Leucines and small residues lie close to acidic, basic and amide side chains at this site on an anti-sigma factor antagonist from Actinomycetes. A binder has to cover the nonpolar surface while compensating the polar groups for the water they lose. All structures and binding changes described here are computational predictions, not experimental observations.

Target sequence: MPNTFHCPLHVQREVDGLAVVVRAFGELDQDSVAQLSNELEVALAMATSPFPVVADLSGVTFFGSAGLNELLVRQRQARSARVPFRVVAAHRIVLRPIEASGLEQVLELYPDVDQALAAGHSGRTAG

Starting sequence of the 68-residue helical minibinder: NIYMEFIDEGRAAVRALPLEEEDRKDLFDFLDILEKGVRRHGTVPIDVQIFFVERLRELYIKSLEANQ

Co-folded model of the target and the binder:
């Protein structure tokens, strides 16, 4: 069992207009993923379509199978709720596992939060 | 342990199937990431196991279509 002295992840939830931004800092592993999972669940429940939920992983220093699983679960939840789910990932520590798994084919990835927030705002035109 | 058996079987399948070489490299890297998870967490989450199998199948089908 992990103990309370091994808590290597900090998660913040913010509101930007009607968008919800969840930021994670530190190691995202099986012992810490629940902190992110809890905040993303709340964010997706409070989200107002078409405004997105943004998972900002730019502060993550370890990312592996627990992180991949969390993104899969939340992507499915967001799709079911018709909420845009956008992921900020800029560092190889997060990008390489996403790329190696092919998960980028189902995720919306952005290099920073500003671009993730702007994507539905300025880049969408009716076809 | 059963998770390392999954990873070893996955590697054998990646090695044996007629995959494009870039995809083969990605799948080996994916399995290496999963192995790190076993060493650190002791498991491979079931959804990730399913995702790997589905991804392997997708890439195998892609390779068969590319060889038509």
């Amino acid at each position: 069992m992990p103990n309370t002295f091994h808590c290597p992840l900090h998660v913040q939830r913010e509101v930007d207009g009607l968008a919800v931004v969840v930021r994670a800092f530190g190691e995202l592993d099986q012992d810490s993923v629940a902190q992110l999972s809890n905040e993303l669940e709340v964010a997706l429940a409070m989200a107002t379509s078409p405004f997105p939920v943004v998972a900002d992983l730019s502060g993550v220093t370890f990312f592996g199978s627990a992180g991949l699983n969390e993104l899969l679960v939340r992507q499915r939840q967001a799709r079911s709720a018709r909420v845009p789910f956008r992921v900020v990932a800029a560092h190889r520590i997060v990008l390489r596992p996403i790329e190696a798994s092919g998960l980028e084919q189902v995720l919306e990835l952005y290099p920073d939060v500003d671009q993730a927030l702007a994507a539905g705002h300025s880049g969408r035109t009716a076809g | 342990n059963i998770y390392m058996e999954f990873i070893d079987e996955g590697r054998a399948a990646v090695r044996a199937l007629p995959l494009e070489e870039e995809d083969r490299k990605d799948l080996f890297d994916f399995l290496d990431i999963l192995e790190k998870g076993v060493r650190r967490h002791g498991t491979v989450p079931i959804d990730v196991q399913i995702f790997f199998v589905e991804r392997l199948r997708e890439l195998y089908i892609k390779s068969l279509e590319a060889n038509q």

Each design is made from the best one so far, the incumbent, and compared with it. The starting binder, which is the first incumbent, has no well-defined position on the target.

The swap E58Y, in binder helix 3, is expected to reduce affinity. It replaces a carboxylate with a large aromatic ring. Neither version of the binder is placed reliably, so no contact explains the difference, and E58 stays.

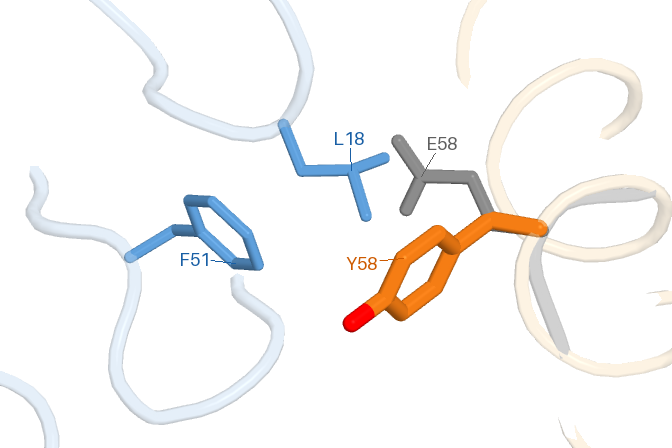
Binder swap E58Y near target L18 and F51, with the old binder overlaid on the new pose, the old side chain gray, the new one orange and target residues blue. These views use one predicted model apiece and draw its polar contacts as dashes; the text goes by what most predictions agree on, which may be fewer bonds.

Combining T43Y, in the loop before helix 3, with V48T, within that helix, is expected to hurt binding. The docking remains uncertain. Threonine keeps the branched shape of valine but makes position 48 more polar, an effect that cannot be separated from the added bulk in the loop.

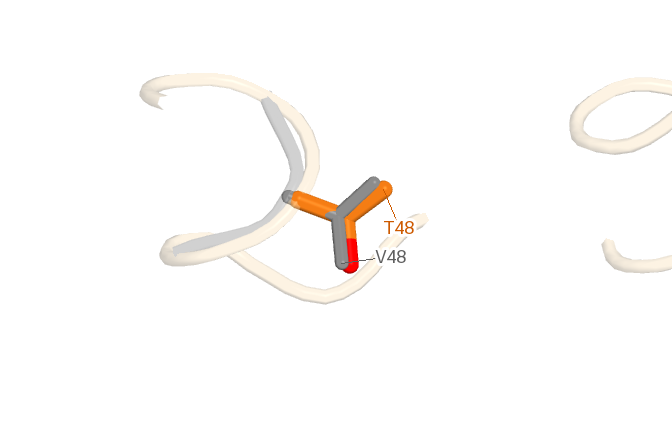
Binder swap V48T, with no target residue close enough to be drawn.

A design with F30M and H41N in helix 2 and F51I in helix 3 is expected to lower affinity. Each swap removes an aromatic ring, which could alter the binder's own packing or the surface it presents. There is no dependable complex in which to check either idea.

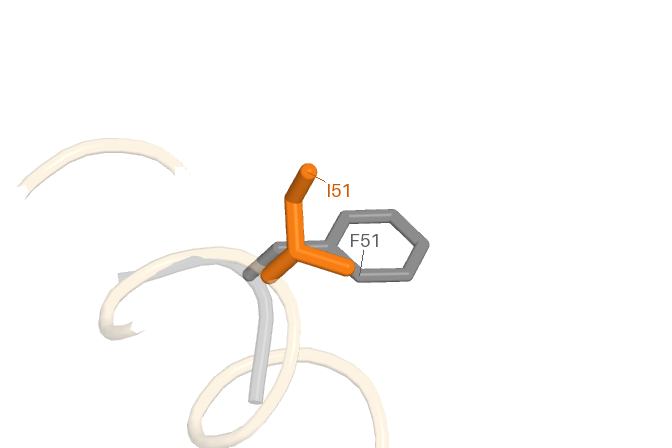
Binder swap F51I, with no target residue within drawing range.

Together, D29E in helix 2 and V48M and R55K in helix 3 are expected to hurt. Each residue keeps its acidic, nonpolar or basic character while changing in length or shape. These conservative swaps leave the binder's placement unresolved.

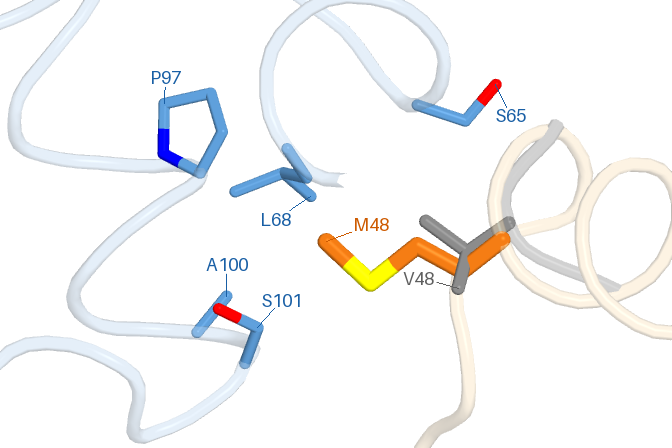
Binder swap V48M with target S65, L68, P97, A100 and S101, the old binder overlaid on the new pose.

On its own, F30S is expected to reduce affinity. Serine offers much less nonpolar surface than phenylalanine and is a poorer helix former. Either property could matter in helix 2, although no reliable contacts support the inference.

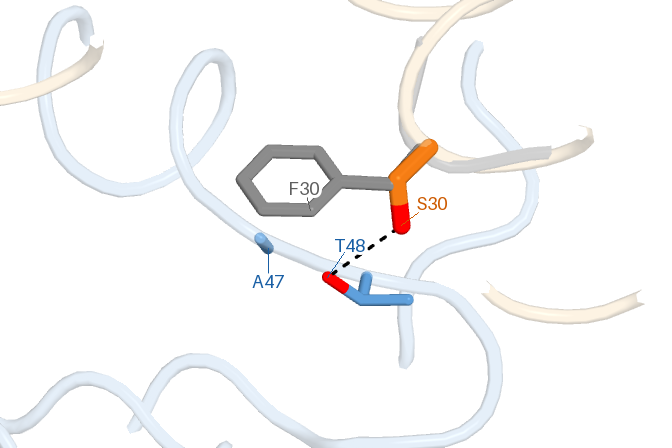
Binder swap F30S with target A47 and T48, the old binder overlaid on the new pose.

In helix 3, R55F is expected to hurt binding. A flexible, positively charged hydrogen-bond donor gives way to a rigid hydrophobic ring. With the interface undefined before and after, the cause remains open.

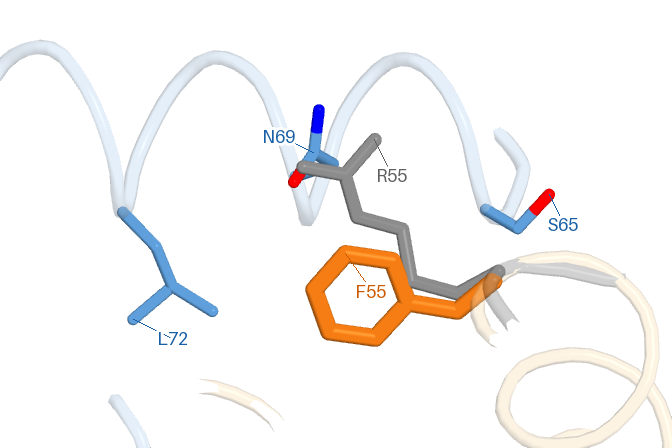
Binder swap R55F with target S65, N69 and L72, the old binder overlaid on the new pose.

The helix 2 swaps D26I, D29S and F30V are jointly expected to reduce affinity. They remove two negative charges and introduce two beta-branched residues, which have limited freedom in a helix. No credible binding mode emerges, and no single swap can be blamed.

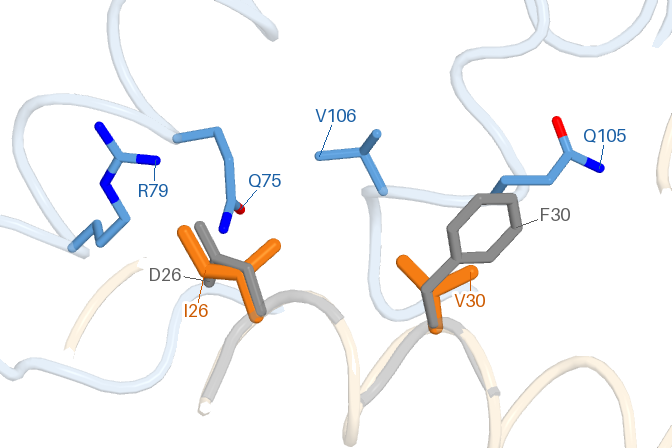
Binder swaps F30V and D26I with target Q75, R79, Q105 and V106, the old binder overlaid on the new pose.

Pairing F30N with R55N is expected to hurt. Helices 2 and 3 each lose a large side chain to a short amide with low helical propensity. The helices may be less stable as a result, but the docking is too uncertain to offer an explanation.

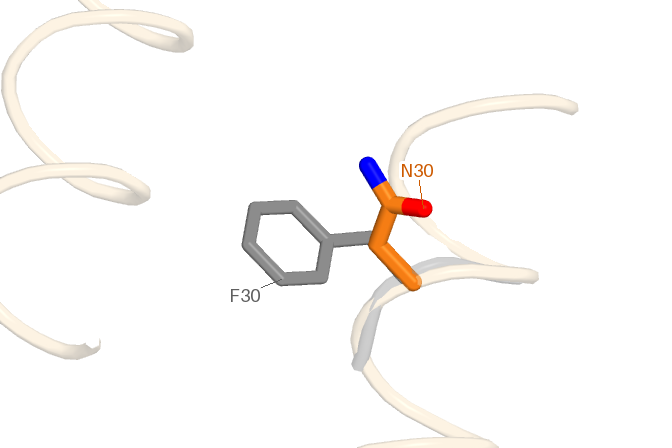
Binder swap F30N, with no target residue near enough to show.

The single swap F30I is expected to reduce affinity. Isoleucine keeps this helix 2 position nonpolar, which suggests that hydrophobicity alone does not substitute for the ring. The binder's position is still unsettled, and the starting sequence remains the incumbent.

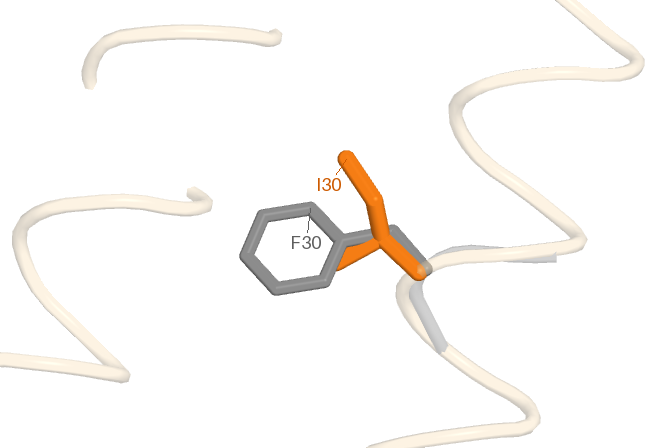
Binder swap F30I, with no target residue in drawing range.

K25E in helix 2, made with D47N in helix 3, is expected to enhance affinity greatly. The previously unplaced binder now adopts a well-defined pose, in which N47 hydrogen-bonds to target N69 and E25 makes no persistent contact with the target. Unlike aspartate, asparagine can donate as well as accept a hydrogen bond, and it costs less to remove from water. That makes D47N a plausible contributor, but the charge reversal at position 25 could act at a distance or within the binder. Both swaps pass into the new incumbent.

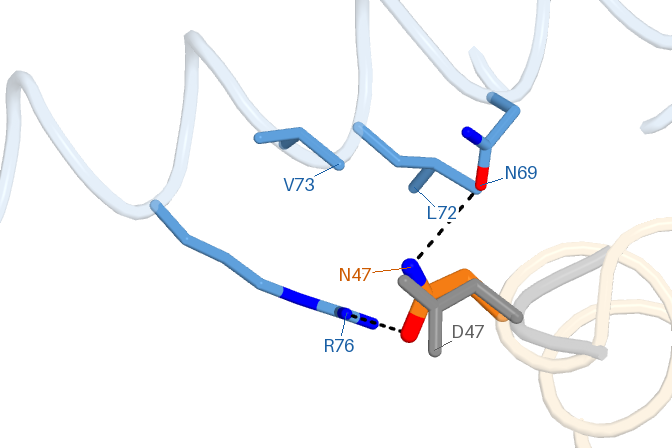
Binder swap D47N with target N69, L72, V73 and R76.

Adding D26W in helix 2 and V48F in helix 3 is expected to hurt severely. In the incumbent, D26 rests against target A100, and V48 fits against target L68 and N69. With the aromatic replacements, the defined pose is lost. Crowding at either site is a reasonable inference, and both swaps are dropped.

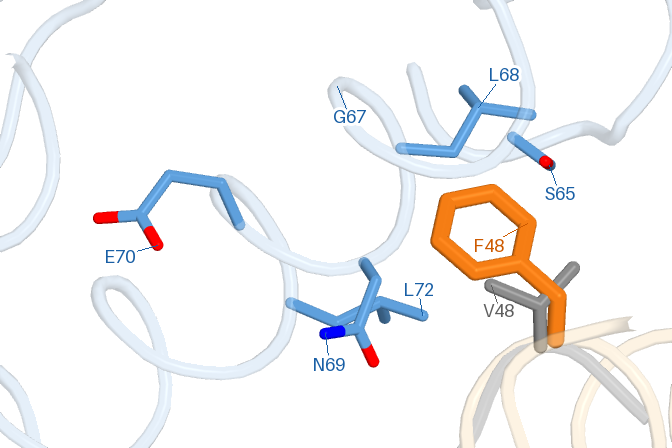
Binder swap V48F overlaid on the incumbent's pose, with target S65, L68, N69 and L72 among the residues drawn.

F30I, now made in the binder that carries E25 and N47, is expected to reduce affinity sharply. The incumbent's F30 lies over target A100 and S101, whereas the isoleucine design cannot be placed reliably. Such small target residues probably leave a shallow surface that a broad ring covers better than a short, branched side chain does.

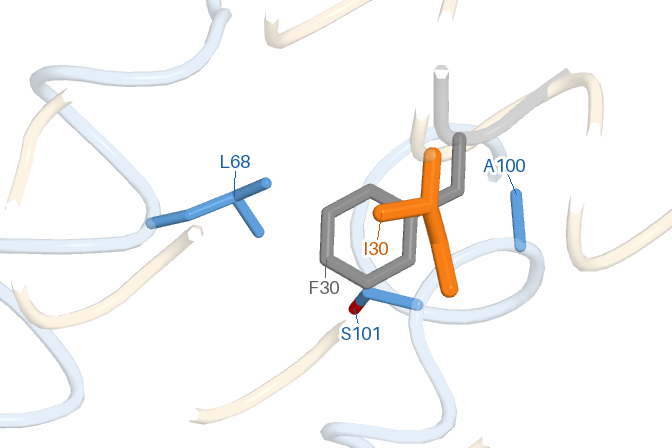
Binder swap F30I overlaid on the incumbent's pose, with target L68, A100 and S101.

At the same position, F30Y is expected to hurt binding greatly. The ring that meets target A100 and S101 is retained, yet the docking becomes uncertain. Tyrosine adds only a hydroxyl, so the site may lack either room or a hydrogen-bond partner for it. The incumbent keeps F30.

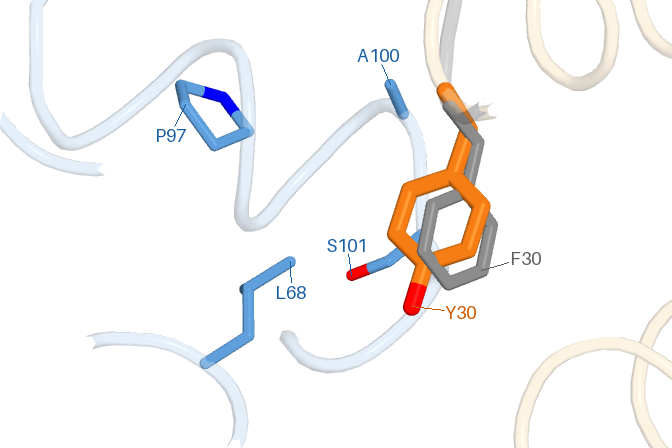
Binder swap F30Y overlaid on the incumbent's pose, with target L68, P97, A100 and S101.

The charge reversal D29K, in binder helix 2, is expected to reduce affinity by a large margin. Binder D29 only grazes target R96 and A100, so lost packing hardly explains why the lysine design has no settled position. Charges interact without close contact, however, and the swap probably turns an attraction to target R96 into a repulsion.

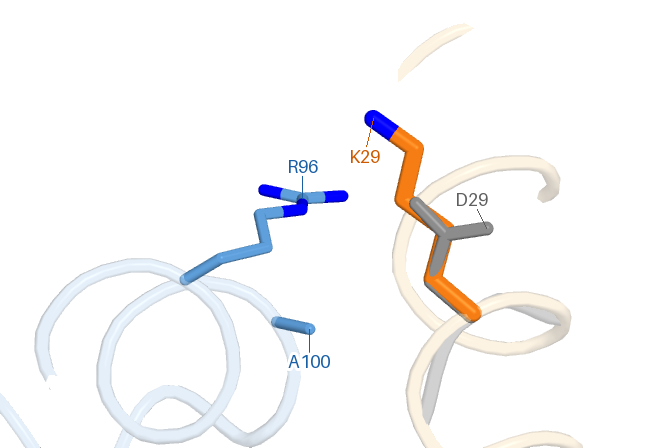
Binder swap D29K overlaid on the incumbent's pose, with target R96 and A100.

Near the end of helix 2, H41R is expected to hurt severely. Binder H41 sits against Q30 in a target loop, and no dependable interface remains with arginine. The acidic target residues flanking Q30 might seem to invite a positive charge, but the long side chain may not fit here. The swap is not kept.

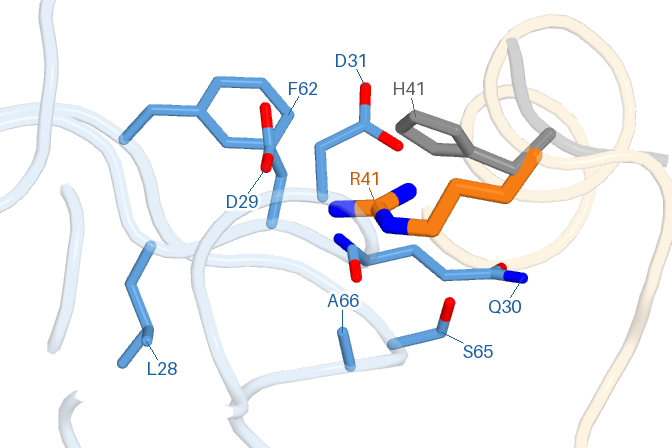
Binder swap H41R overlaid on the incumbent's pose, with target D29, Q30, D31 and F62 among the residues drawn.

In helix 3, F51L is expected to enhance affinity. Binder F51 contacts target L72, S101, G102 and L103, and the smaller leucine retains only L72 and S101. Elsewhere, binder H41 gains packing against target D31, V48 against target S65, and R55 against target S101, although R55 gives up its hydrogen bond to target Q105. Leucine may let the binder settle more closely while keeping a nonpolar partner for target L72. This design becomes the incumbent.

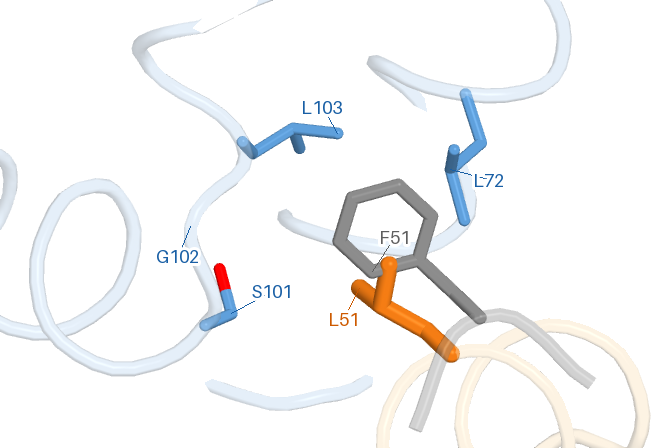
Binder swap F51L with target L72, S101, G102 and L103.

A design combining D26W and I33M in helix 2 with R55P in helix 3 is expected to reduce affinity greatly. Beforehand, D26 touches target A100, I33 lies against target G64 and P97, and R55 runs along target S101 and G102. Afterward, the binder has no reliable placement. Proline lacks the backbone hydrogen that a helix needs, and tryptophan may crowd target A100, but the individual effects are not separable. None of these swaps is carried forward.

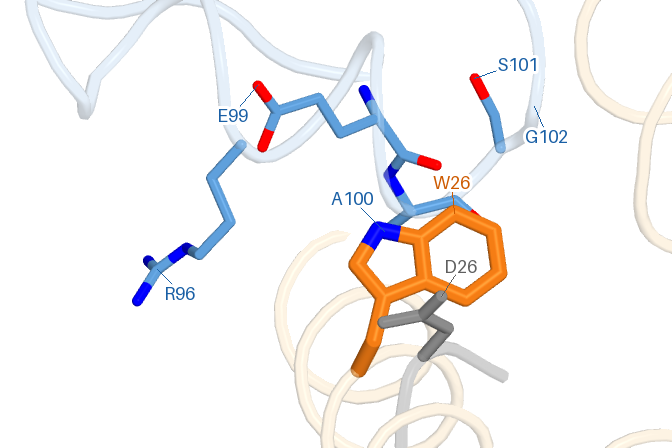
Binder swap D26W overlaid on the incumbent's pose, with target R96, E99, A100, S101 and G102.

K36E and H41D in helix 2, together with E58L in helix 3, are expected to help binding. Where K36 has no lasting target contact, E36 lies against target F62. H41 contacts target D29, Q30 and D31 and hydrogen-bonds to D31. The shorter D41 keeps the packing against Q30 and hydrogen-bonds to its backbone, at the price of approaching the like charge of target D29. Position 58 only brushes target Q105 with either side chain. Binder R40 also gains contact with target D29, while V48 loses target S65. The new backbone bond and packing may outweigh the repulsion, though no swap can be credited alone. All three are retained.

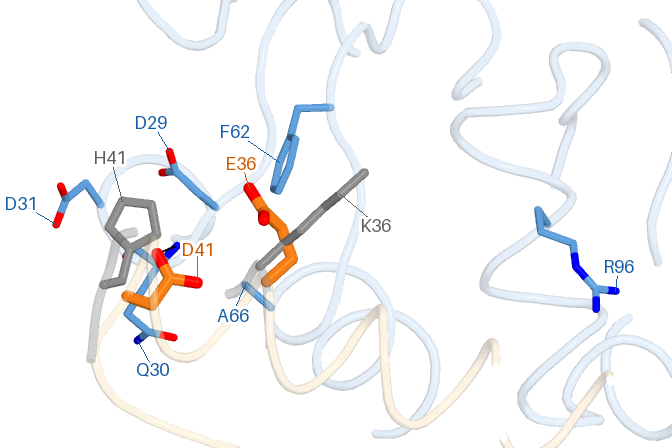
Binder swaps H41D and K36E with target D29, Q30, D31, F62, A66 and R96.

This design is the best of the series and is expected to bind far more strongly than the starting binder. It carries K25E, K36E, H41D, D47N, F51L and E58L.

Final sequence: NIYMEFIDEGRAAVRALPLEEEDREDLFDFLDILEEGVRRDGTVPINVQILFVERLRLLYIKSLEANQ

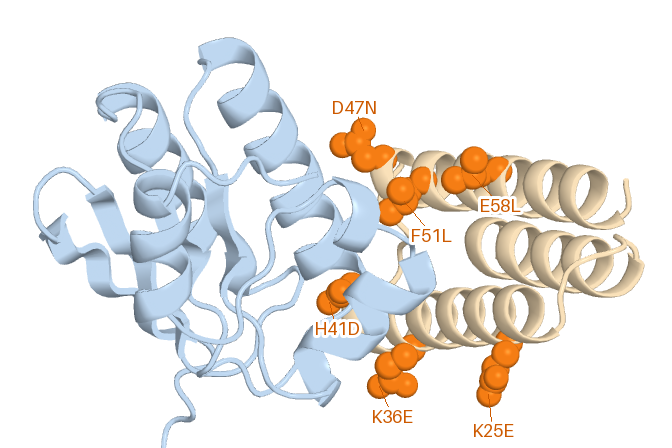
The whole final complex, with the target pale blue, the binder pale orange and the side chains that differ from the start shown as orange spheres.

Against this target, the predictions favor a closely fitted nonpolar center built from binder helices 2 and 3. Phenylalanine at position 30 covers target A100 and S101, and I33 meets target G64 and P97. A compact valine at 48 lies against target L68 and N69. Leucine is preferred to phenylalanine at 51, where it contacts target L72 and L103 in the final complex. Binder P45, against target S65 and N69, and the long side chain of R55, against target S101 and G102, extend this surface.

Around that center, the predictions favor complementary polar groups. A neutral amide at binder position 47 hydrogen-bonds to target N69 and R76. Acidic residues at binder positions 26 and 29 form salt bridges with target R96, while binder R40 pairs with target E27 and D29. Binder E36 rests against target F62, and a short hydrogen-bond acceptor at 41 reaches the backbone of target Q30.

Single swaps argue most clearly against lysine at binder position 29, serine, isoleucine or tyrosine at 30, arginine at 41 and phenylalanine at 55. Bulky aromatics at 26 or 48 and proline within helix 3 also appear best avoided, although that evidence, like the support for E36, D41 and N47, comes from designs with several swaps at once.